An aspartate sat in the middle of a helical face of cutinase from Hypocrea jecorina, with more acidic side chains close by and a nonpolar patch right beside it. That face was the site for our 82-residue minibinder.

The target sequence was: RDWPSINEFLSELAKVMPIGDTITAACDLISDGEDAAASLFGISETENDPCGDVTVLFARGTCDPGNVGVLVGPWFFDSLQTALGSRTLGVKGVPYPASVQDFLSGSVQNGINMANQIKSVLQSCPNTKLVLGGYSQGSMVVHNAASNLDAATMSKISAVVLFGDPYYGKPVANFDAAKTLVVCHDGDNICQGGDIILLPHLTYAEDADTAAAFVVPLVS

The starting binder was: QFKVLKQKPTFKKLLSKKTGKKFIIFYYYRDVPVDPKEKGKGVPPKKVKVFVVTEVRPDGSFKIYKADSEKEKDALVARLDQ

In silico complex, binder last:
Amino acid sequence: RDWPSINEFLSELAKVMPIGDTITAACDLISDGEDAAASLFGISETENDPCGDVTVLFARGTCDPGNVGVLVGPWFFDSLQTALGSRTLGVKGVPYPASVQDFLSGSVQNGINMANQIKSVLQSCPNTKLVLGGYSQGSMVVHNAASNLDAATMSKISAVVLFGDPYYGKPVANFDAAKTLVVCHDGDNICQGGDIILLPHLTYAEDADTAAAFVVPLVS
Amino acid sequence: QFKVLKQKPTFKKLLSKKTGKKFIIFYYYRDVPVDPKEKGKGVPPKKVKVFVVTEVRPDGSFKIYKADSEKEKDALVARLDQ
Repeated sequence: RDWPSINEFLSELAKVMPIGDTITAACDLISDGEDAAASLFGISETENDPCGDVTVLFARGTCDPGNVGVLVGPWFFDSLQTALGSRTLGVKGVPYPASVQDFLSGSVQNGINMANQIKSVLQSCPNTKLVLGGYSQGSMVVHNAASNLDAATMSKISAVVLFGDPYYGKPVANFDAAKTLVVCHDGDNICQGGDIILLPHLTYAEDADTAAAFVVPLVS
Repeated sequence: QFKVLKQKPTFKKLLSKKTGKKFIIFYYYRDVPVDPKEKGKGVPPKKVKVFVVTEVRPDGSFKIYKADSEKEKDALVARLDQ
């Protein structure tokens, strides 16, 4: 197709919308801008697949629509499925509110709930290679989930991939740093511990192929 | 005449039956600066709707426009739907 990339759309969108607002002020606008992008690029905002040869649990960002959002998850899943070839990929969105209040409060309970989901998936799908993904608040949820799992459980996870991580610089608890990829763009205030939404926080789709290439050898 | 493909309180996706174009429209609020004569008189900032219109052409190309009122948004869409 001749359609420009999502990052080109977001860059053009940023020219007509306010930039540099807090996540609190920008939540509904982010959600509508993402719905516009999903409409333009035909992106599914919700994934509830059965487990595949590889399974991704993905936690979306604050105010993202559906359960996997639009800006990062779907592009990562597409790149990963392409890189896996004939191996099946199952994607499960982490069911959590992705609320502004939870972002500001550290999203601890959402992490506890995801830890339970991780244990459930490992029990029901003992042959899957499990990958955890997160974007923005979703990355906090993944960190918090790991903090609520023991090392034995965490050792069953093949890879962790985090985008726009508010806890950038902190290790994923009980997990091998060599199996962890954290992507934080220069200028992404969220990665610096802030709450200001700038364009570098929105453009992580450009890293989808790099993230997929990181994961594939870890799920072989 | 337009077919509504998707609608939320602040968001609308339209298909033009005339041209086959799609229009993805949403809005946000912008504060209008307080008139200098009203400053310090307890007058609250005025909010105006700013519409974001994405014209999606049948070949899949797009362009994004801004309109500063519902009337300007309607006029813009009518002009683009050619």

Every structure and every effect on binding here was computed, so take them as a model's plausible guesses rather than measurements.

That aspartate was the target's D32, and the binder met it with a sheet of strands. Binder K8 formed salt bridges with D32 and D35, while binder F11 lay against both. Binder F26 and Y28 covered nonpolar surface around target M17 and L29, and binder F62 and I64 rested on target F9. Each design was compared with the best so far, which I'll call the parent.

We began with F to M at position 11, P to L at position 45 and F to Y at position 62. Predicted binding was about unchanged. On the second strand, methionine kept only D32 of the phenylalanine's target partners, giving up D35 and A36. Binder Y62 lay where F62 had, and loop position 45 stayed clear of the target. The parent was retained.

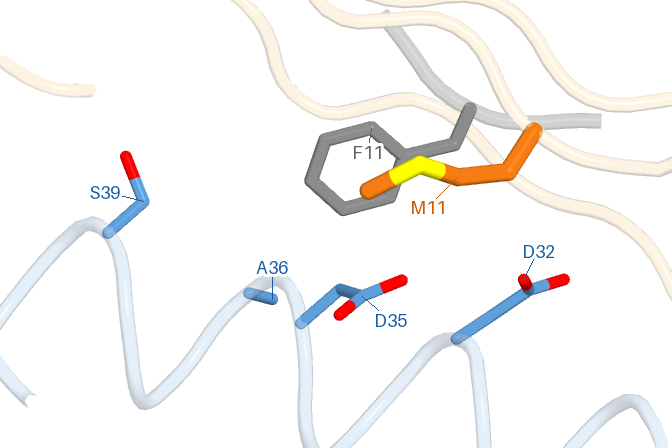
F to M at position 11, with the old side chain gray, the new one orange and target D32, D35, A36 and S39 blue. Only one of the repeated predictions is pictured each time, with dashes for its possible hydrogen bonds; the text goes by what most predictions agree on, which may be fewer bonds.

Next came K to N at position 8, I to L at position 24, Y to E at position 28 and G to L at position 60. Predicted affinity decreased sharply. The binder could not be placed reliably, so its new contacts were unknown. Removing the charge that paired with target D32 and D35, or bringing an acid toward nonpolar M17 and L29, may have contributed.

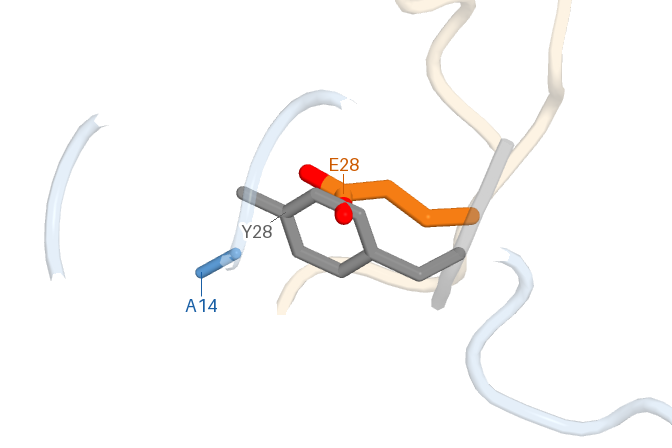
Y to E at position 28, with the parent superimposed on the new pose and target A14 drawn.

What about I to L at position 64, on the fifth strand? It was expected to hurt. Both isomers touched target F9, E12 and L13, so the local contacts offered no explanation, although binder F26 and Y28 lost touch with target M17.

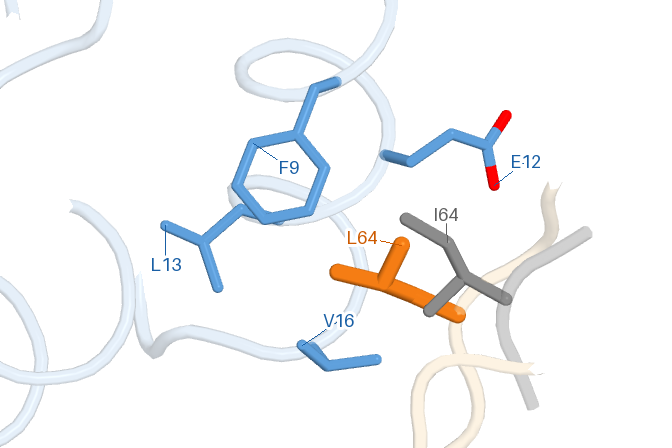
I to L at position 64, beside target F9, E12, L13 and V16.

On the same strand, F to Y at position 62 was then tried alone. Predicted binding improved, and this design became the parent. Either ring lay against target F9 and L40. The added hydroxyl could offer a hydrogen bond while preserving that packing, but no new contact appeared here to explain the gain.

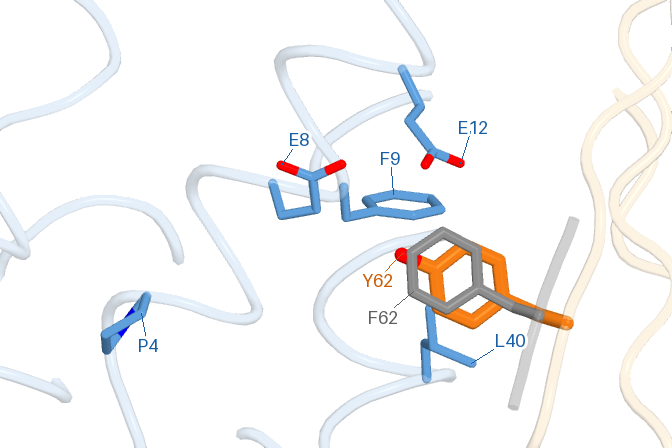
F to Y at position 62, among target P4, E8, F9, E12 and L40.

A charge reversal followed, K to E at position 6, and it was predicted to diminish binding. In the parent, this first-strand lysine formed salt bridges with target D35 and E45. Glutamate made a hydrogen bond to target S39 instead, and binder K8 lost its bridge to D32. Giving up working salt bridges was probably a poor trade.

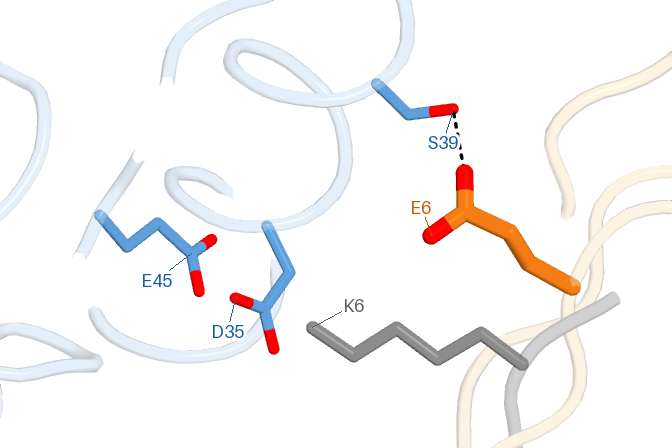
K to E at position 6, near target D35, S39 and E45.

Another design combined K to E at position 6, F to M at position 11, Y to V at position 28 and I to L at position 64. Predicted affinity held roughly level, and the parent stayed. Binder E6 and L64 behaved as before, and M11 only grazed the target. Valine left the tyrosine's partners V16, M17 and P18 and sat against target D28 and L29. Since two of these substitutions had been unfavorable alone, something in the combination apparently compensated.

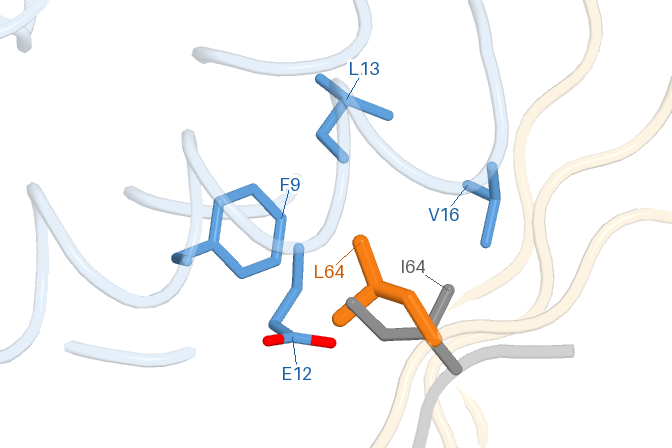
I to L at position 64, with target F9, E12, L13 and V16.

Then we had T to R at position 10, Y to I at position 29 and K to R at position 66. Binding was predicted to stay much the same, so none was kept. In the binder's loop, threonine's hydrogen bond to target D32 gave way to an arginine that merely brushed D28 and D32. Position 29 made no lasting contact, and position 66 still rested on target V16.

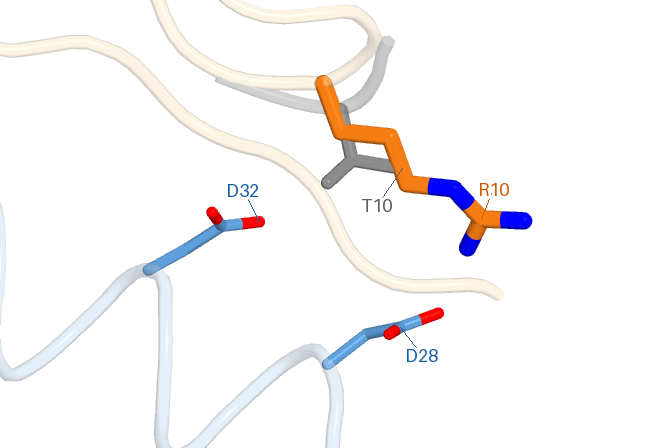
T to R at position 10, near target D28 and D32.

Now consider F to K at position 11. This design was expected to be a far weaker binder. Lysine did form salt bridges with target D32 and D35, but binder K8 lost its bridges to both, and binder K6 lost D35. The ring's packing against target A36 went too. The new charge seemed to compete for acids that already had partners, at the cost of a broad nonpolar contact.

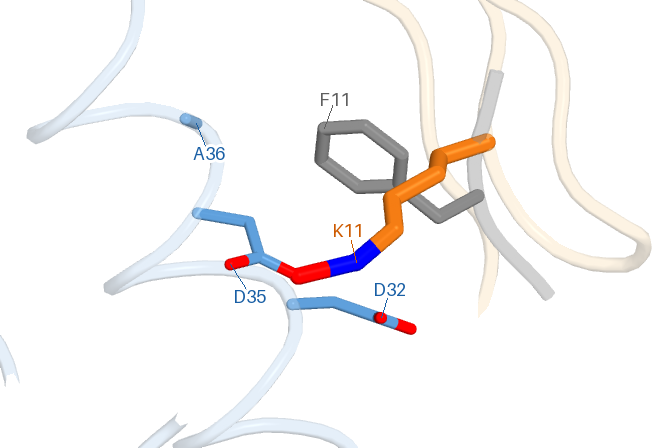
F to K at position 11, beside target D32, D35 and A36.

The next design carried T to R at position 10, Y to V at position 28 and Y to I at position 29. Predicted affinity increased, making it the new parent. On the third strand, valine gave up tyrosine's hydrogen bond to the target's V16 backbone and settled against D28 and L29. Binder R10 now formed a salt bridge with target D32, and binder R30 with D28, which I29 lightly touched.

The substitutions at 10 and 29 had earlier made little difference alongside R66, which pointed toward the valine, though it was never tested alone. Perhaps a smaller side chain let the arginines reach their acids.

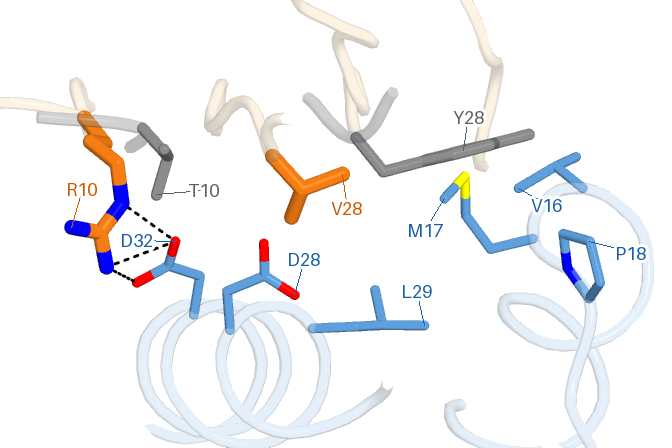
Y to V at position 28 and T to R at position 10, with target V16, M17, P18, D28, L29 and D32.

From there came V to F at position 28, I to Y at position 29 and D to N at the binder's position 35. Predicted binding was greatly reduced. Phenylalanine reached back to target M17 and P18 and left D28, while binder R10 lost its bridge to D32. Binder K6 and K8 regained salt bridges, evidently not enough. Neither Y29 nor N35 of the binder held a contact, so the large ring was the likeliest suspect.

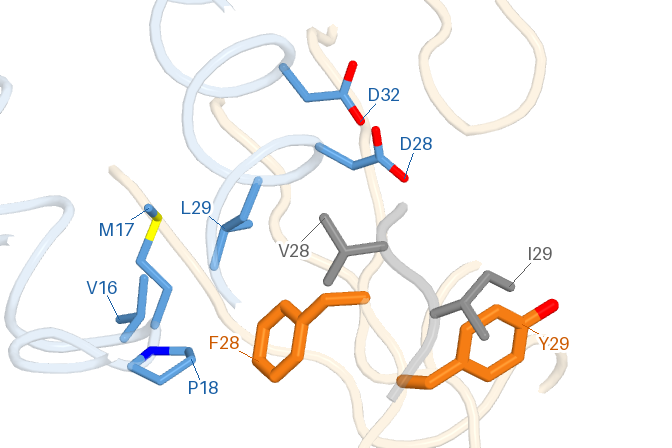
V to F at position 28 and I to Y at position 29, with target V16, M17, P18, D28, L29 and D32.

We turned to K to R at position 8, F to I at position 11 and R to H at position 30. Together they were expected to hurt badly, and no trustworthy arrangement of the complex emerged. The parent had used these positions for salt bridges to target D35 and D28 and for packing against A36, but the blame could not be divided.

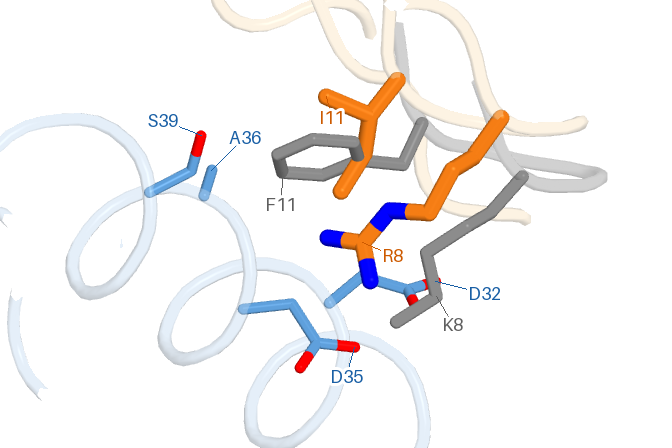
F to I at position 11 and K to R at position 8, with target D32, D35, A36 and S39.

Another set was I to M at position 24, V to Y at position 28, V to F at position 56 and K to W at position 66. A large decrease in predicted affinity followed, and the binder's placement was again uncertain. The old side chains had fitted against target residues including L40, L29 and V16, and bulkier ones may have held the sheet off the helices.

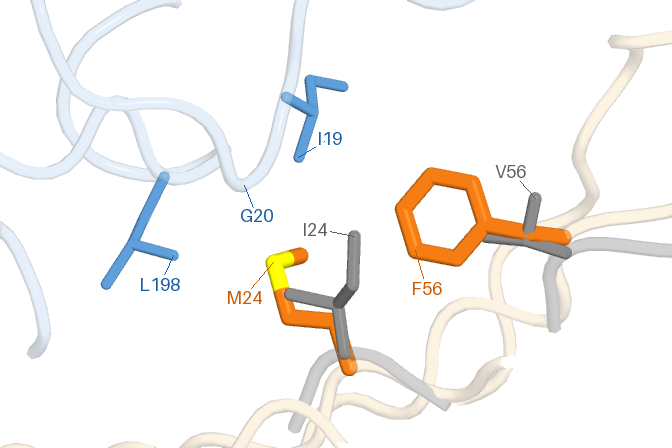
I to M at position 24 and V to F at position 56, with the parent superimposed on the new pose and target I19, G20 and L198 drawn.

And K to R at position 66, by itself? Predicted binding was essentially unchanged, and the parent stood. Arginine kept lysine's packing against target V16 and M17 and added a hydrogen bond to the V16 backbone. Elsewhere, target D28 switched partners from binder R30 to R10, and binder Y62 lost a hydrogen bond it had acquired to the target's F9 backbone. The gains and losses may have cancelled.

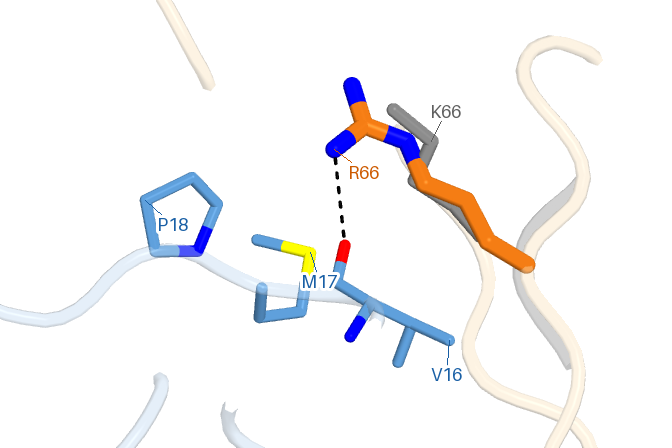
K to R at position 66, beside target V16, M17 and P18.

A further design joined K to E at position 6, K to R at position 22, I to L at position 64 and K to R at position 66. It was predicted to boost binding slightly and was carried forward. In this parent K6 had no stable target partner, so glutamate could hydrogen-bond to target S39 without sacrificing a bridge, and binder K8 picked up target E45. Binder R66 again reached the V16 backbone, L64 kept isoleucine's partners, and R22 stayed off the interface. No single substitution could claim the small gain.

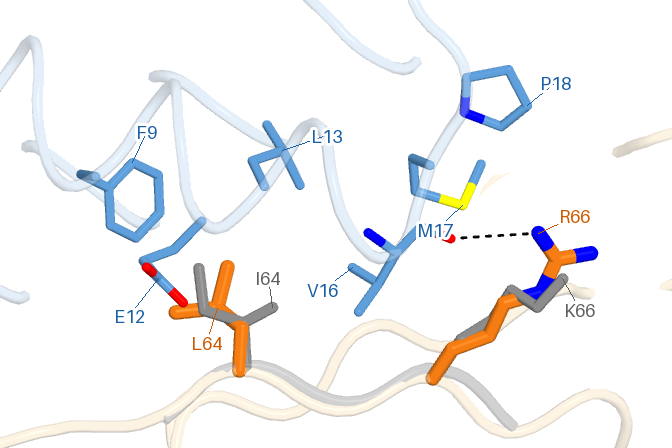
I to L at position 64 and K to R at position 66, with target F9, E12, L13, V16, M17 and P18.

That design ranked best overall, and its sequence was: QFKVLEQKPRFKKLLSKKTGKRFIIFYVIRDVPVDPKEKGKGVPPKKVKVFVVTEVRPDGSYKLYRADSEKEKDALVARLDQ

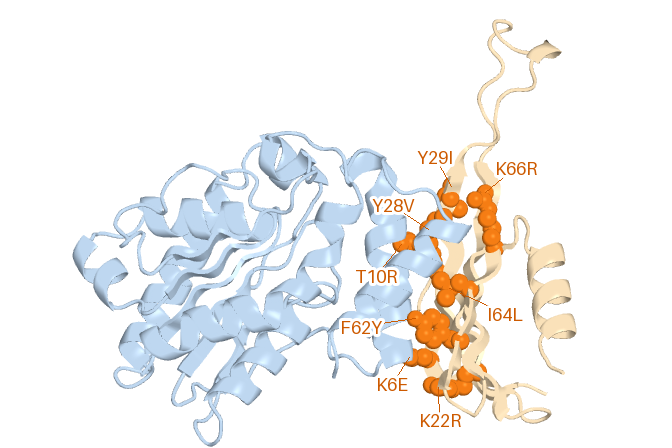
The whole final complex, with the target pale blue, the binder pale orange and side chains that differ from the start as orange spheres.

Its interface was modelled with confidence, and it was expected to be a far stronger binder than the start.

So what did this target want? The predictions favored a nonpolar core on the binder: F11 and F26 against the helix bearing target A36, I24 and V56 against L40, V50 and V52 against M17, and an aliphatic residue at 64 against F9 and L13. They preferred tyrosine to phenylalanine at 62, and a small valine at 28 in company with R10 and I29. Around that core, they favored positive side chains at 8, 10 and 30, paired with target D35, D32 and D28 respectively, while either lysine or arginine served at 66.

They argued against lysine in place of the ring at 11, a return to a large ring at 28, and enlarging several packing residues at once. Glutamate at 6 and leucine at 64 depended on their surroundings: each was expected to hurt when tried alone, yet both belonged to the best predicted binder.